Target, a SnoaL-like domain-containing protein from leotiomyceta: MSVSSTCITHIGTYDASTRDIPALAFVEKYSDKIDSLEISGPFHDWYAPSCTFFNTNGTVYHGGDEIWTWMKSLFGPFSVVCHNVKVIRLVEAIPTESDPEKAAYWAIIETETSFSMKDQLLAGDPIIVPRLLMFLIGKSEVDGQGTDGLQILEAKVWWDTEVLGRELTTRKGKSSQEH

Starting design, a 94-residue minibinder: GDDEFSEEEYEELLEEAAELFEELYSESDDLSEEQVELAYVFFSAFLELAEEEGIGPGDPKFKKKFKQFIDNHDYMLSEEIIDLLYKVLDKLIS

Structure prediction before any mutation:
Amino acid sequence: MSVSSTCITHIGTYDASTRDIPALAFVEKYSDKIDSLEISGPFHDWYAPSCTFFNTNGTVYHGGDEIWTWMKSLFGPFSVVCHNVKVIRLVEAIPTESDPEKAAYWAIIETETSFSMKDQLLAGDPIIVPRLLMFLIGKSEVDGQGTDGLQILEAKVWWDTEVLGRELTTRKGKSSQEH
Amino acid sequence: GDDEFSEEEYEELLEEAAELFEELYSESDDLSEEQVELAYVFFSAFLELAEEEGIGPGDPKFKKKFKQFIDNHDYMLSEEIIDLLYKVLDKLIS
């Protein structure tokens, strides 16, 4: 019976054991790219040309180029973004034995993302936002693209945007109001 | 090209936006310094994006791209901040 599928659960951030698993090594490199805030170079190092990204607010981005353009936009206001990974799960989506050329895995990442704004007046403690990230990782759509031959084929993110929104709006006036 | 939206024009636009935010802050009893600064940070991020794409304020795509940028961040911005951003945009393109 072939109903059993590979499911890996890793507590904590990336380490030597996750780096031995190609899909998780890829996700670590992608996370490092994003946390550098240098959203540069070709989108197809990370995203498949046909990739679909489902954002927490219901917006859907179609194509790796559109997703990468959106990523540049999204992080523009921040001076620091840091993904503090708490749990990583890897689940087979398309088993290798079914179609080796289309084998794909969901990387499901529970994280606390720290945001710091550009600008000294807005400087303060980082804003900590719990986020769930899901990346479908598989062979690059076009030979010669990707990182280590892999790309994100589909992405989904969930988080409570009010955590970030409340912090950005409640910082008004506190630095000089009471004294 | 550098003929469409020069670095000098971008810098002038950024300076003009900063002046408009300061003016609106000085005229308002209800805006905090932090709200104005947050709006400026987001506006500046948009201008960088527009400059990279070669889209200046005279381009009909400018306002469309601004709306898309705001919509992509609307869950992070209060209605008050969004209104302030559009007010500055409208002054810049008039």

The site comprises a target helix and loop running from T69 to F78, a segment from M117 to L122 that includes the acidic D119, and a helix bearing L164, L168, R171 and K172. The binder meets it mainly through its second helix, its third helix and the loop that follows. All structures and outcomes here reflect a computational model's view of the interface, and none is a laboratory measurement. Each candidate is made from, and compared with, the incumbent, the best design so far.

The first candidate carries L38->E, replacing a second-helix leucine that rests against target L122 and L168. For this binder, the substitution is predicted to hinder binding severely. No reliable pose emerges, probably because a carboxylate is costly to bury between two leucines. The starting design remains the incumbent.

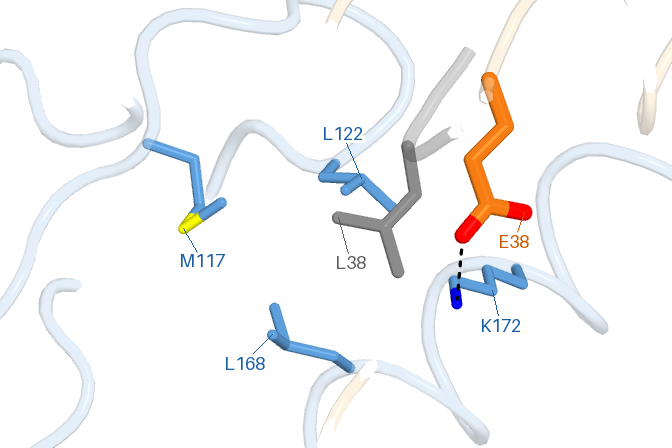
L38->E beside target M117, L122, L168 and K172, with the old side chain gray, the new one orange and target residues blue. The close-ups each come from a single predicted structure, whose polar contacts are dashed; some don't hold up in repeat predictions, and the text doesn't count them.

Next, E34->W replaces a second-helix glutamate that touches target K172. The candidate is predicted to bind more tightly and becomes the incumbent. W34 keeps that contact and adds target L122 and R171, while binder V41 also reaches L122. The broad indole ring plausibly covers the leucine and the aliphatic stems of the basic residues better than glutamate can.

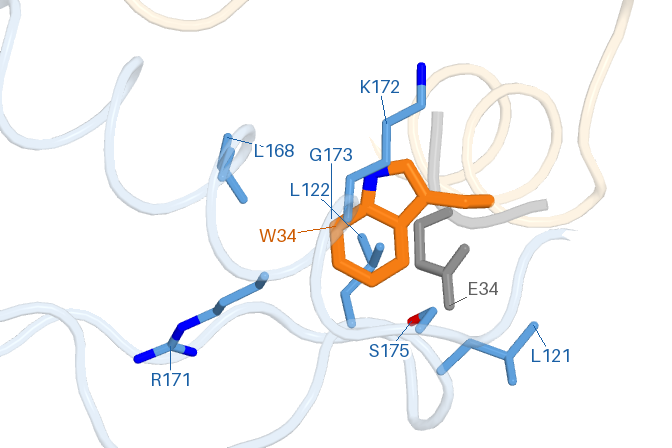
E34->W with target L121, L122, L168, R171 and K172.

E37->A and E52->P come together in the second helix. Binder E37 lies against target L121 and the like-charged D119, whereas E52 has no stable contact. Applied to the incumbent, the pair strongly disfavors predicted binding and is discarded. The binder shifts, with A37 touching target L121 and L122. Proline may distort the helix, although this candidate cannot separate the two effects.

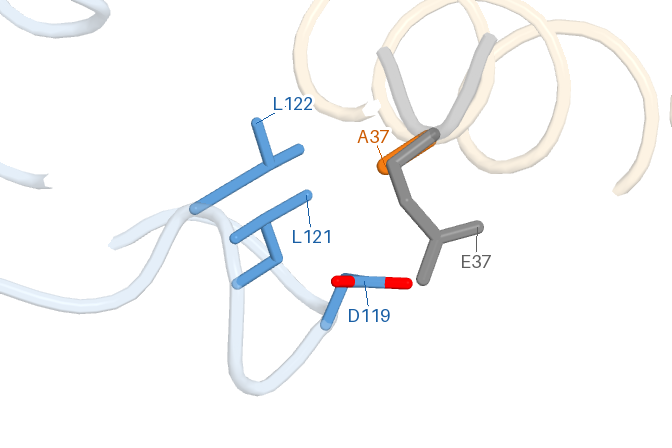
E37->A with target D119, L121 and L122.

Q35->D changes a second-helix glutamine that grazes target K172, and G56->P changes a loop residue with no lasting target contact. Modelled engagement of the target intensifies, and both substitutions are carried forward. D35 forms a salt bridge with target K172, binder W34 gains target L121, and binder L49 and E52 reach target K72, although binder F42 leaves target M117. The charge pair is an appealing explanation, but proline may also contribute by stiffening the loop.

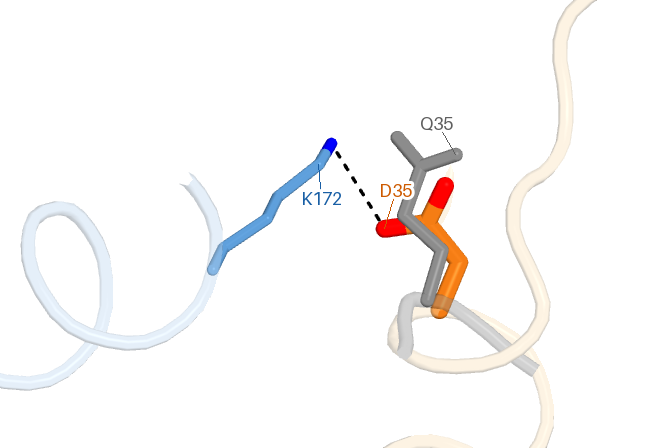
Q35->D with target K172.

The following candidate combines E37->I with V41->D, a helical turn apart. E37 touches target L121 and L122 near D119, and V41 contacts target P77, D119 and L122. It is predicted to underperform the incumbent and is set aside. I37 fits against its neighbors without charge repulsion, but D41 gives up the valine's packing and places a new negative charge beside target D119. That exchange probably outweighs any relief at position 37.

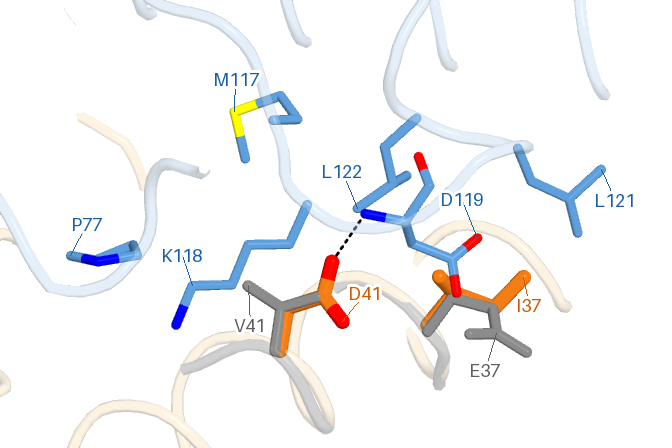
V41->D and E37->I with target P77, D119, L121 and L122.

F42->V and F69->R replace two phenylalanines, one in the second helix against target P77 and one in the third against target S73. Judged against the incumbent, the candidate's computed hold is much looser. The pose moves, V42 only brushes P77, and R69 only brushes target T69. A few contacts appear elsewhere, but the salt bridge from binder E48 to target K118 is among those lost. Either ring may be needed to seat the helices, and both stay.

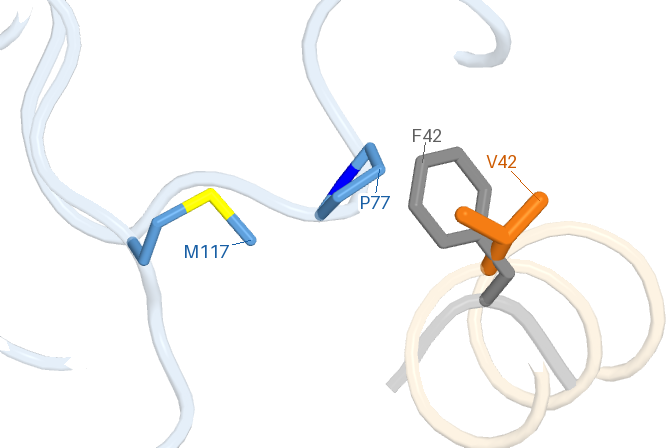
F42->V with target P77 and M117.

E33->K and L38->T alter second-helix residues that touch target L121 and L122, respectively. For this binder, the pair is predicted to be about binding-neutral, so the incumbent stands. Both new side chains make only glancing contact, while binder F42 regains target M117 and binder N72 loses its hydrogen bond to target Y61. Position 38 seems to accept a small, uncharged residue far more readily than glutamate.

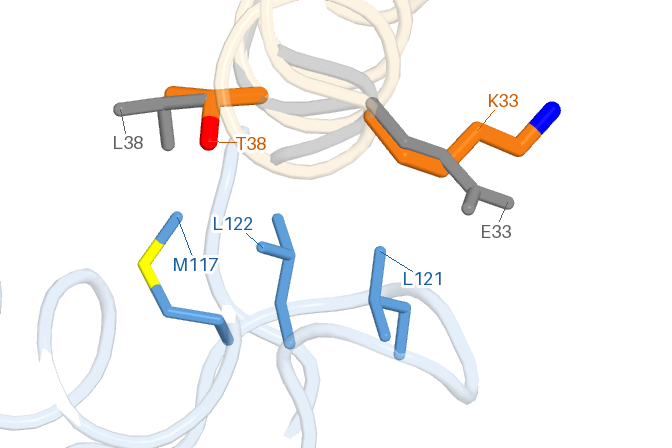
L38->T and E33->K with target M117, L121 and L122.

V41->I enlarges the valine lying against target P77, D119 and L122. It comes with N72->I, at a third-helix asparagine that hydrogen-bonds to target Y61 and S73 and touches W70. The candidate is expected to bind much like the incumbent and is not adopted. I41 keeps the same partners, and I72 rests on target W70 and L74. Added nonpolar contact may offset the missing hydrogen bonds.

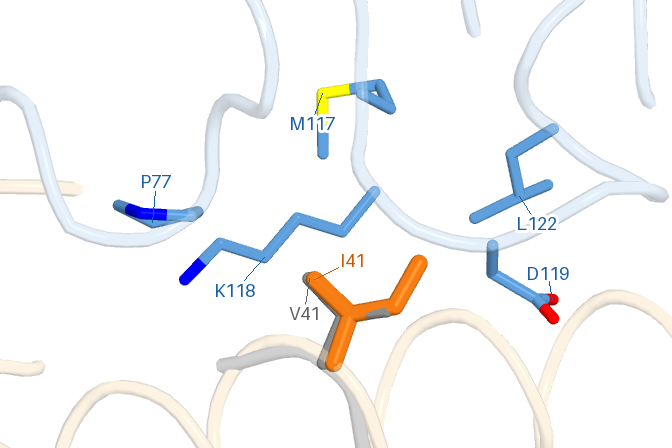
V41->I with target P77, M117, K118, D119 and L122.

L38->Y and L49->R replace second-helix leucines that contact target L122 and K72, respectively. Applied to the incumbent, they heavily disfavor modelled binding and are dropped. The binder moves so that Y38 meets target I8 and L90, outside the original site, while R49 finds no steady partner. Tyrosine may be too bulky for the leucine's place, or arginine may be repelled by target K72.

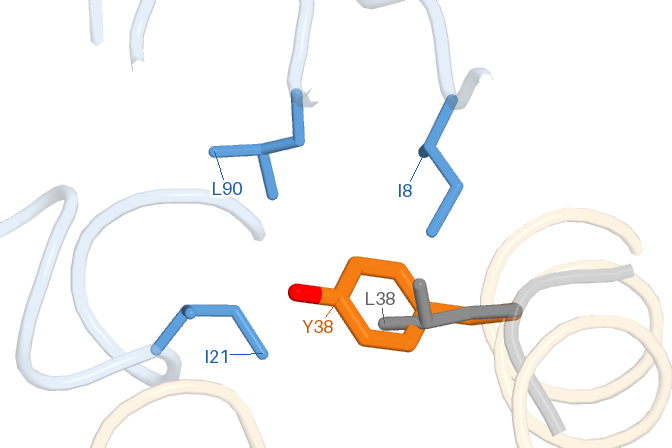
L38->Y with target I8, I21 and L90, the old binder laid onto the new pose.

F69->S changes the ring against target S73, and M76->Y changes a loop methionine lying among target F78, M117, L164 and L168. Predicted engagement wanes sharply, and neither is kept. S69 hydrogen-bonds to target S73, but Y76 retains only L168, and binder F42 loses target P77. A rigid tyrosine may fit this nonpolar hollow poorly, and the new hydrogen bond may be a weak replacement for the phenylalanine's bulk.

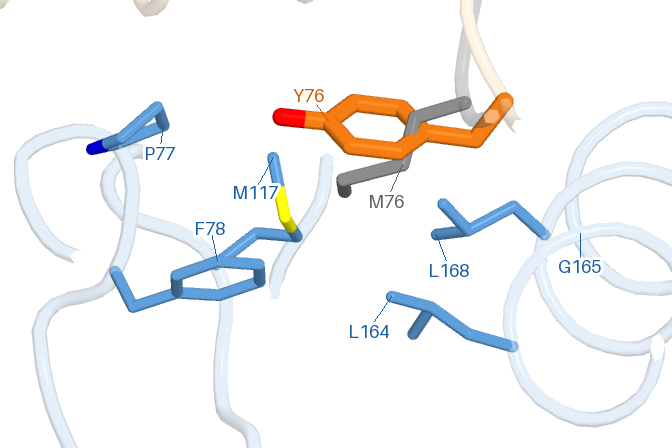
M76->Y with target F78, M117, L164 and L168.

N72->V and H73->Y alter neighbors in the third helix. N72 bonds to target Y61 and S73 and touches W70, while H73 bonds to the backbone of target S73. The candidate is predicted to underperform the incumbent by a wide margin and is rejected. V72 contacts target W70 and L74, and Y73 bonds to the backbone of target S73 and L74 while touching L74 and P77. Although the asparagine's bonds are gone and binder E52 leaves target K72, the contacts do not explain so large a decline.

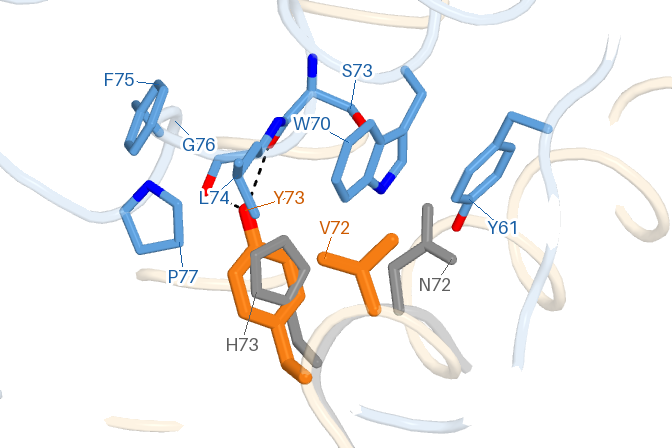
H73->Y and N72->V with target Y61, W70, S73, L74 and P77.

E37->F, at the glutamate beside target D119, L121 and L122, is paired with L49->R, at the leucine against target K72. Relative to the incumbent, the predicted hold is far looser, and both are discarded. The binder cannot be placed reliably, leaving no contacts to interpret. L49->R now appears in two steep declines, which casts suspicion on it without clearing phenylalanine.

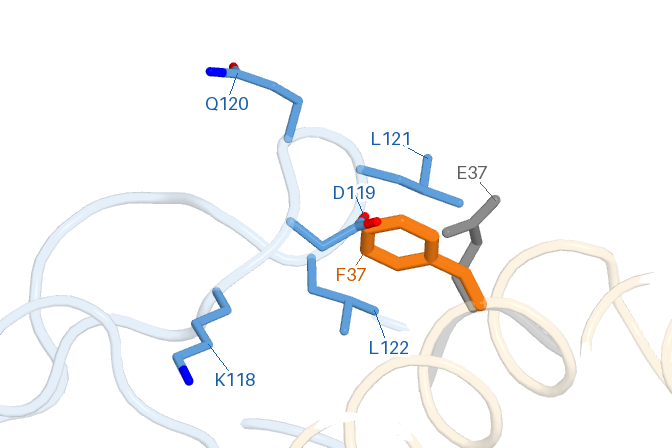
E37->F with target D119, L121 and L122, the variant laid onto the earlier design's pose.

E37->A returns, this time with M76->I. The glutamate still sits by target D119, L121 and L122, and the methionine touches target F78, M117, L164 and L168. For this binder, the pair is predicted to help binding, and the candidate becomes the incumbent. A37 keeps both leucine contacts without the like charge, I76 keeps all its partners except M117, and binder F42 and Y75 gain target M117 and L74, respectively. Reduced repulsion and a compact nonpolar fit could each contribute. The result also points to E52->P as the likelier liability in the earlier pairing.

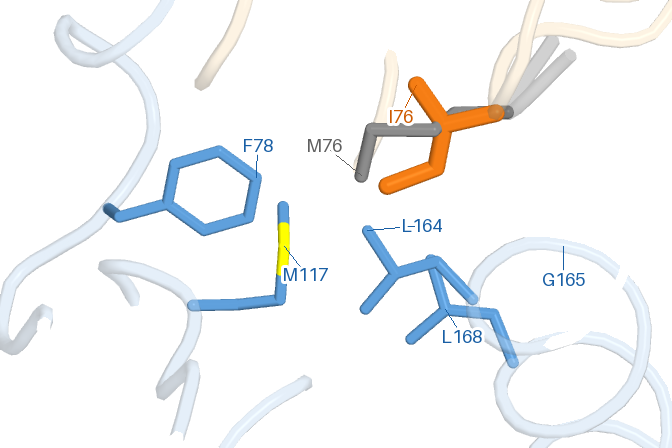
M76->I with target F78, M117, L164 and L168.

W34->I replaces the tryptophan now spanning target L121, L122, L168, K172 and S175, and F69->N replaces the ring on target S73. The candidate is predicted to bind much more loosely and is not retained. I34 lacks the L168 contact, N69 hydrogen-bonds to S73, and binder L49 and I76 lose target S73 and F78, respectively. Reduced aromatic surface at either position could be responsible.

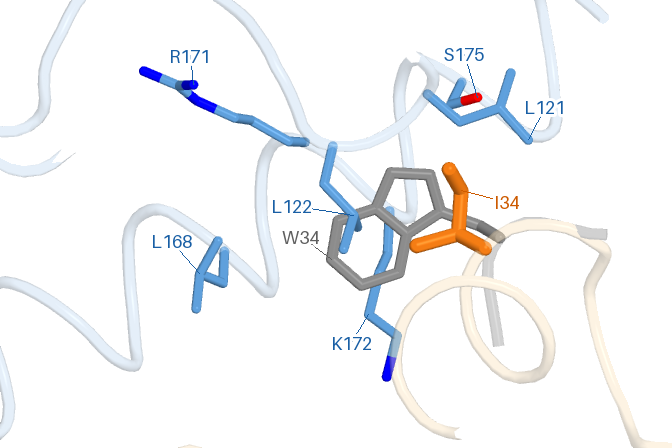
W34->I with target L121, L122, L168, R171, K172 and S175.

S32->E changes a loop serine that grazes target K172, while F69->K puts lysine at the position facing target S73. Applied to the incumbent, the pair greatly disfavors computed binding and is dropped. E32 lies against K172, but K69 has no stable contact, and binder E48 loses its salt bridge to target K118. Binder W34 trades packing on target L168 for a hydrogen bond to its backbone. Given the earlier candidates, removal of F69 is the more likely cause.

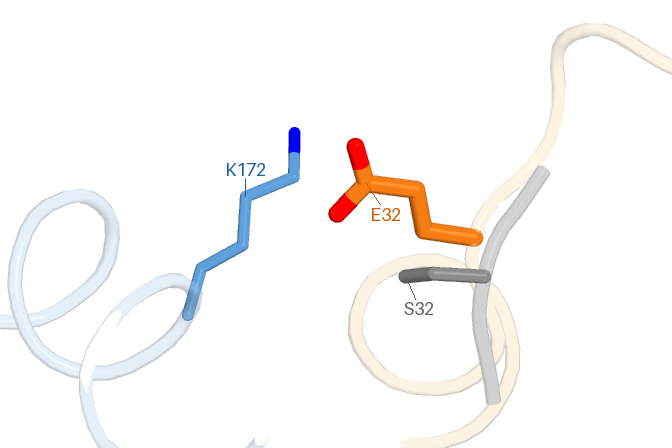
S32->E with target K172.

F42->M changes the ring touching target P77 and M117, and Y75->F removes the hydroxyl from a loop residue lying against target L74, W159, T161 and L164. Engagement is predicted to intensify, and both substitutions are kept. M42 holds P77, F75 keeps the tyrosine's partners, and binder I76 exchanges target F78 for M117. Phenylalanine may suit this largely nonpolar patch, and flexible methionine may ease packing, but the contacts offer no clear explanation.

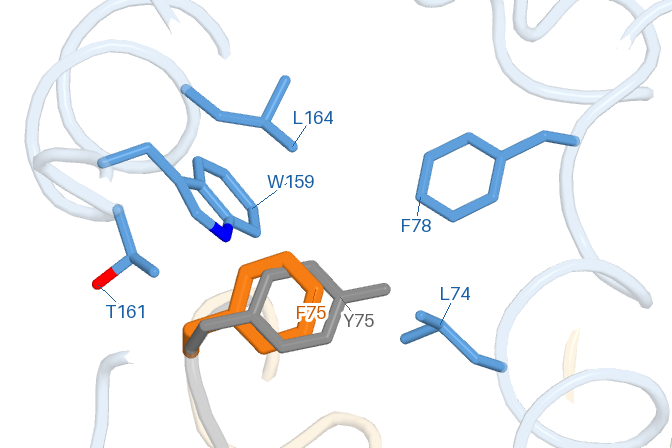
Y75->F with target L74, F78, W159, T161 and L164.

This last candidate is the best overall, with a confidently modelled interface and far better predicted binding than the start. It carries E34->W, Q35->D, E37->A, F42->M, G56->P, Y75->F and M76->I.

Final design: GDDEFSEEEYEELLEEAAELFEELYSESDDLSEWDVALAYVMFSAFLELAEEEGIPPGDPKFKKKFKQFIDNHDFILSEEIIDLLYKVLDKLIS

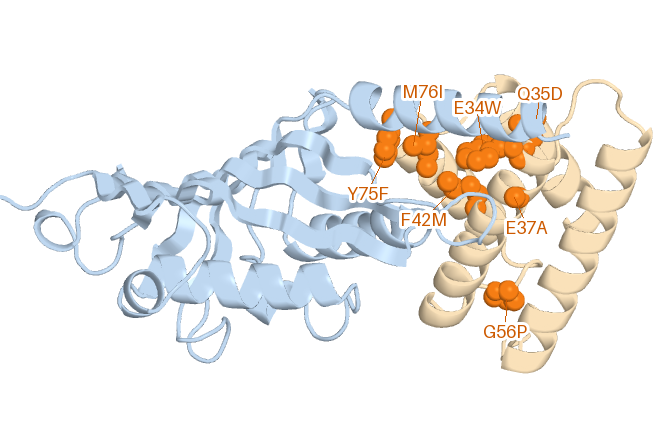
The final complex, with the target pale blue, the binder pale orange and side chains that differ from the start as orange spheres.

The predictions favor a nonpolar binder face bordered by complementary charges. Tryptophan at binder position 34, the only gain traced to a single substitution, covers target L121, L122, L168, R171 and K172. Along the same helix, uncharged side chains of modest size are favored at 37, 38 and 41, with M42 and A45 against target P77. In the binder loop, phenylalanine at 75 and an aliphatic residue at 76 suit the patch around target L164. Binder D35, E48 and E52 pair with target K172, K118 and K72, respectively, while binder N72 and H73 supply hydrogen bonds around target S73.

The predictions argue against an acidic residue at binder position 38 and, less directly, at 37 or 41 near target D119. They also favor keeping binder F69 and L49, and avoiding proline at 52 and tyrosine at 38, 73 or 76, though these lessons rest on paired substitutions. The pattern at F69 is the best supported of them: every polar or charged replacement accompanies a large predicted loss, even when it adds a hydrogen bond.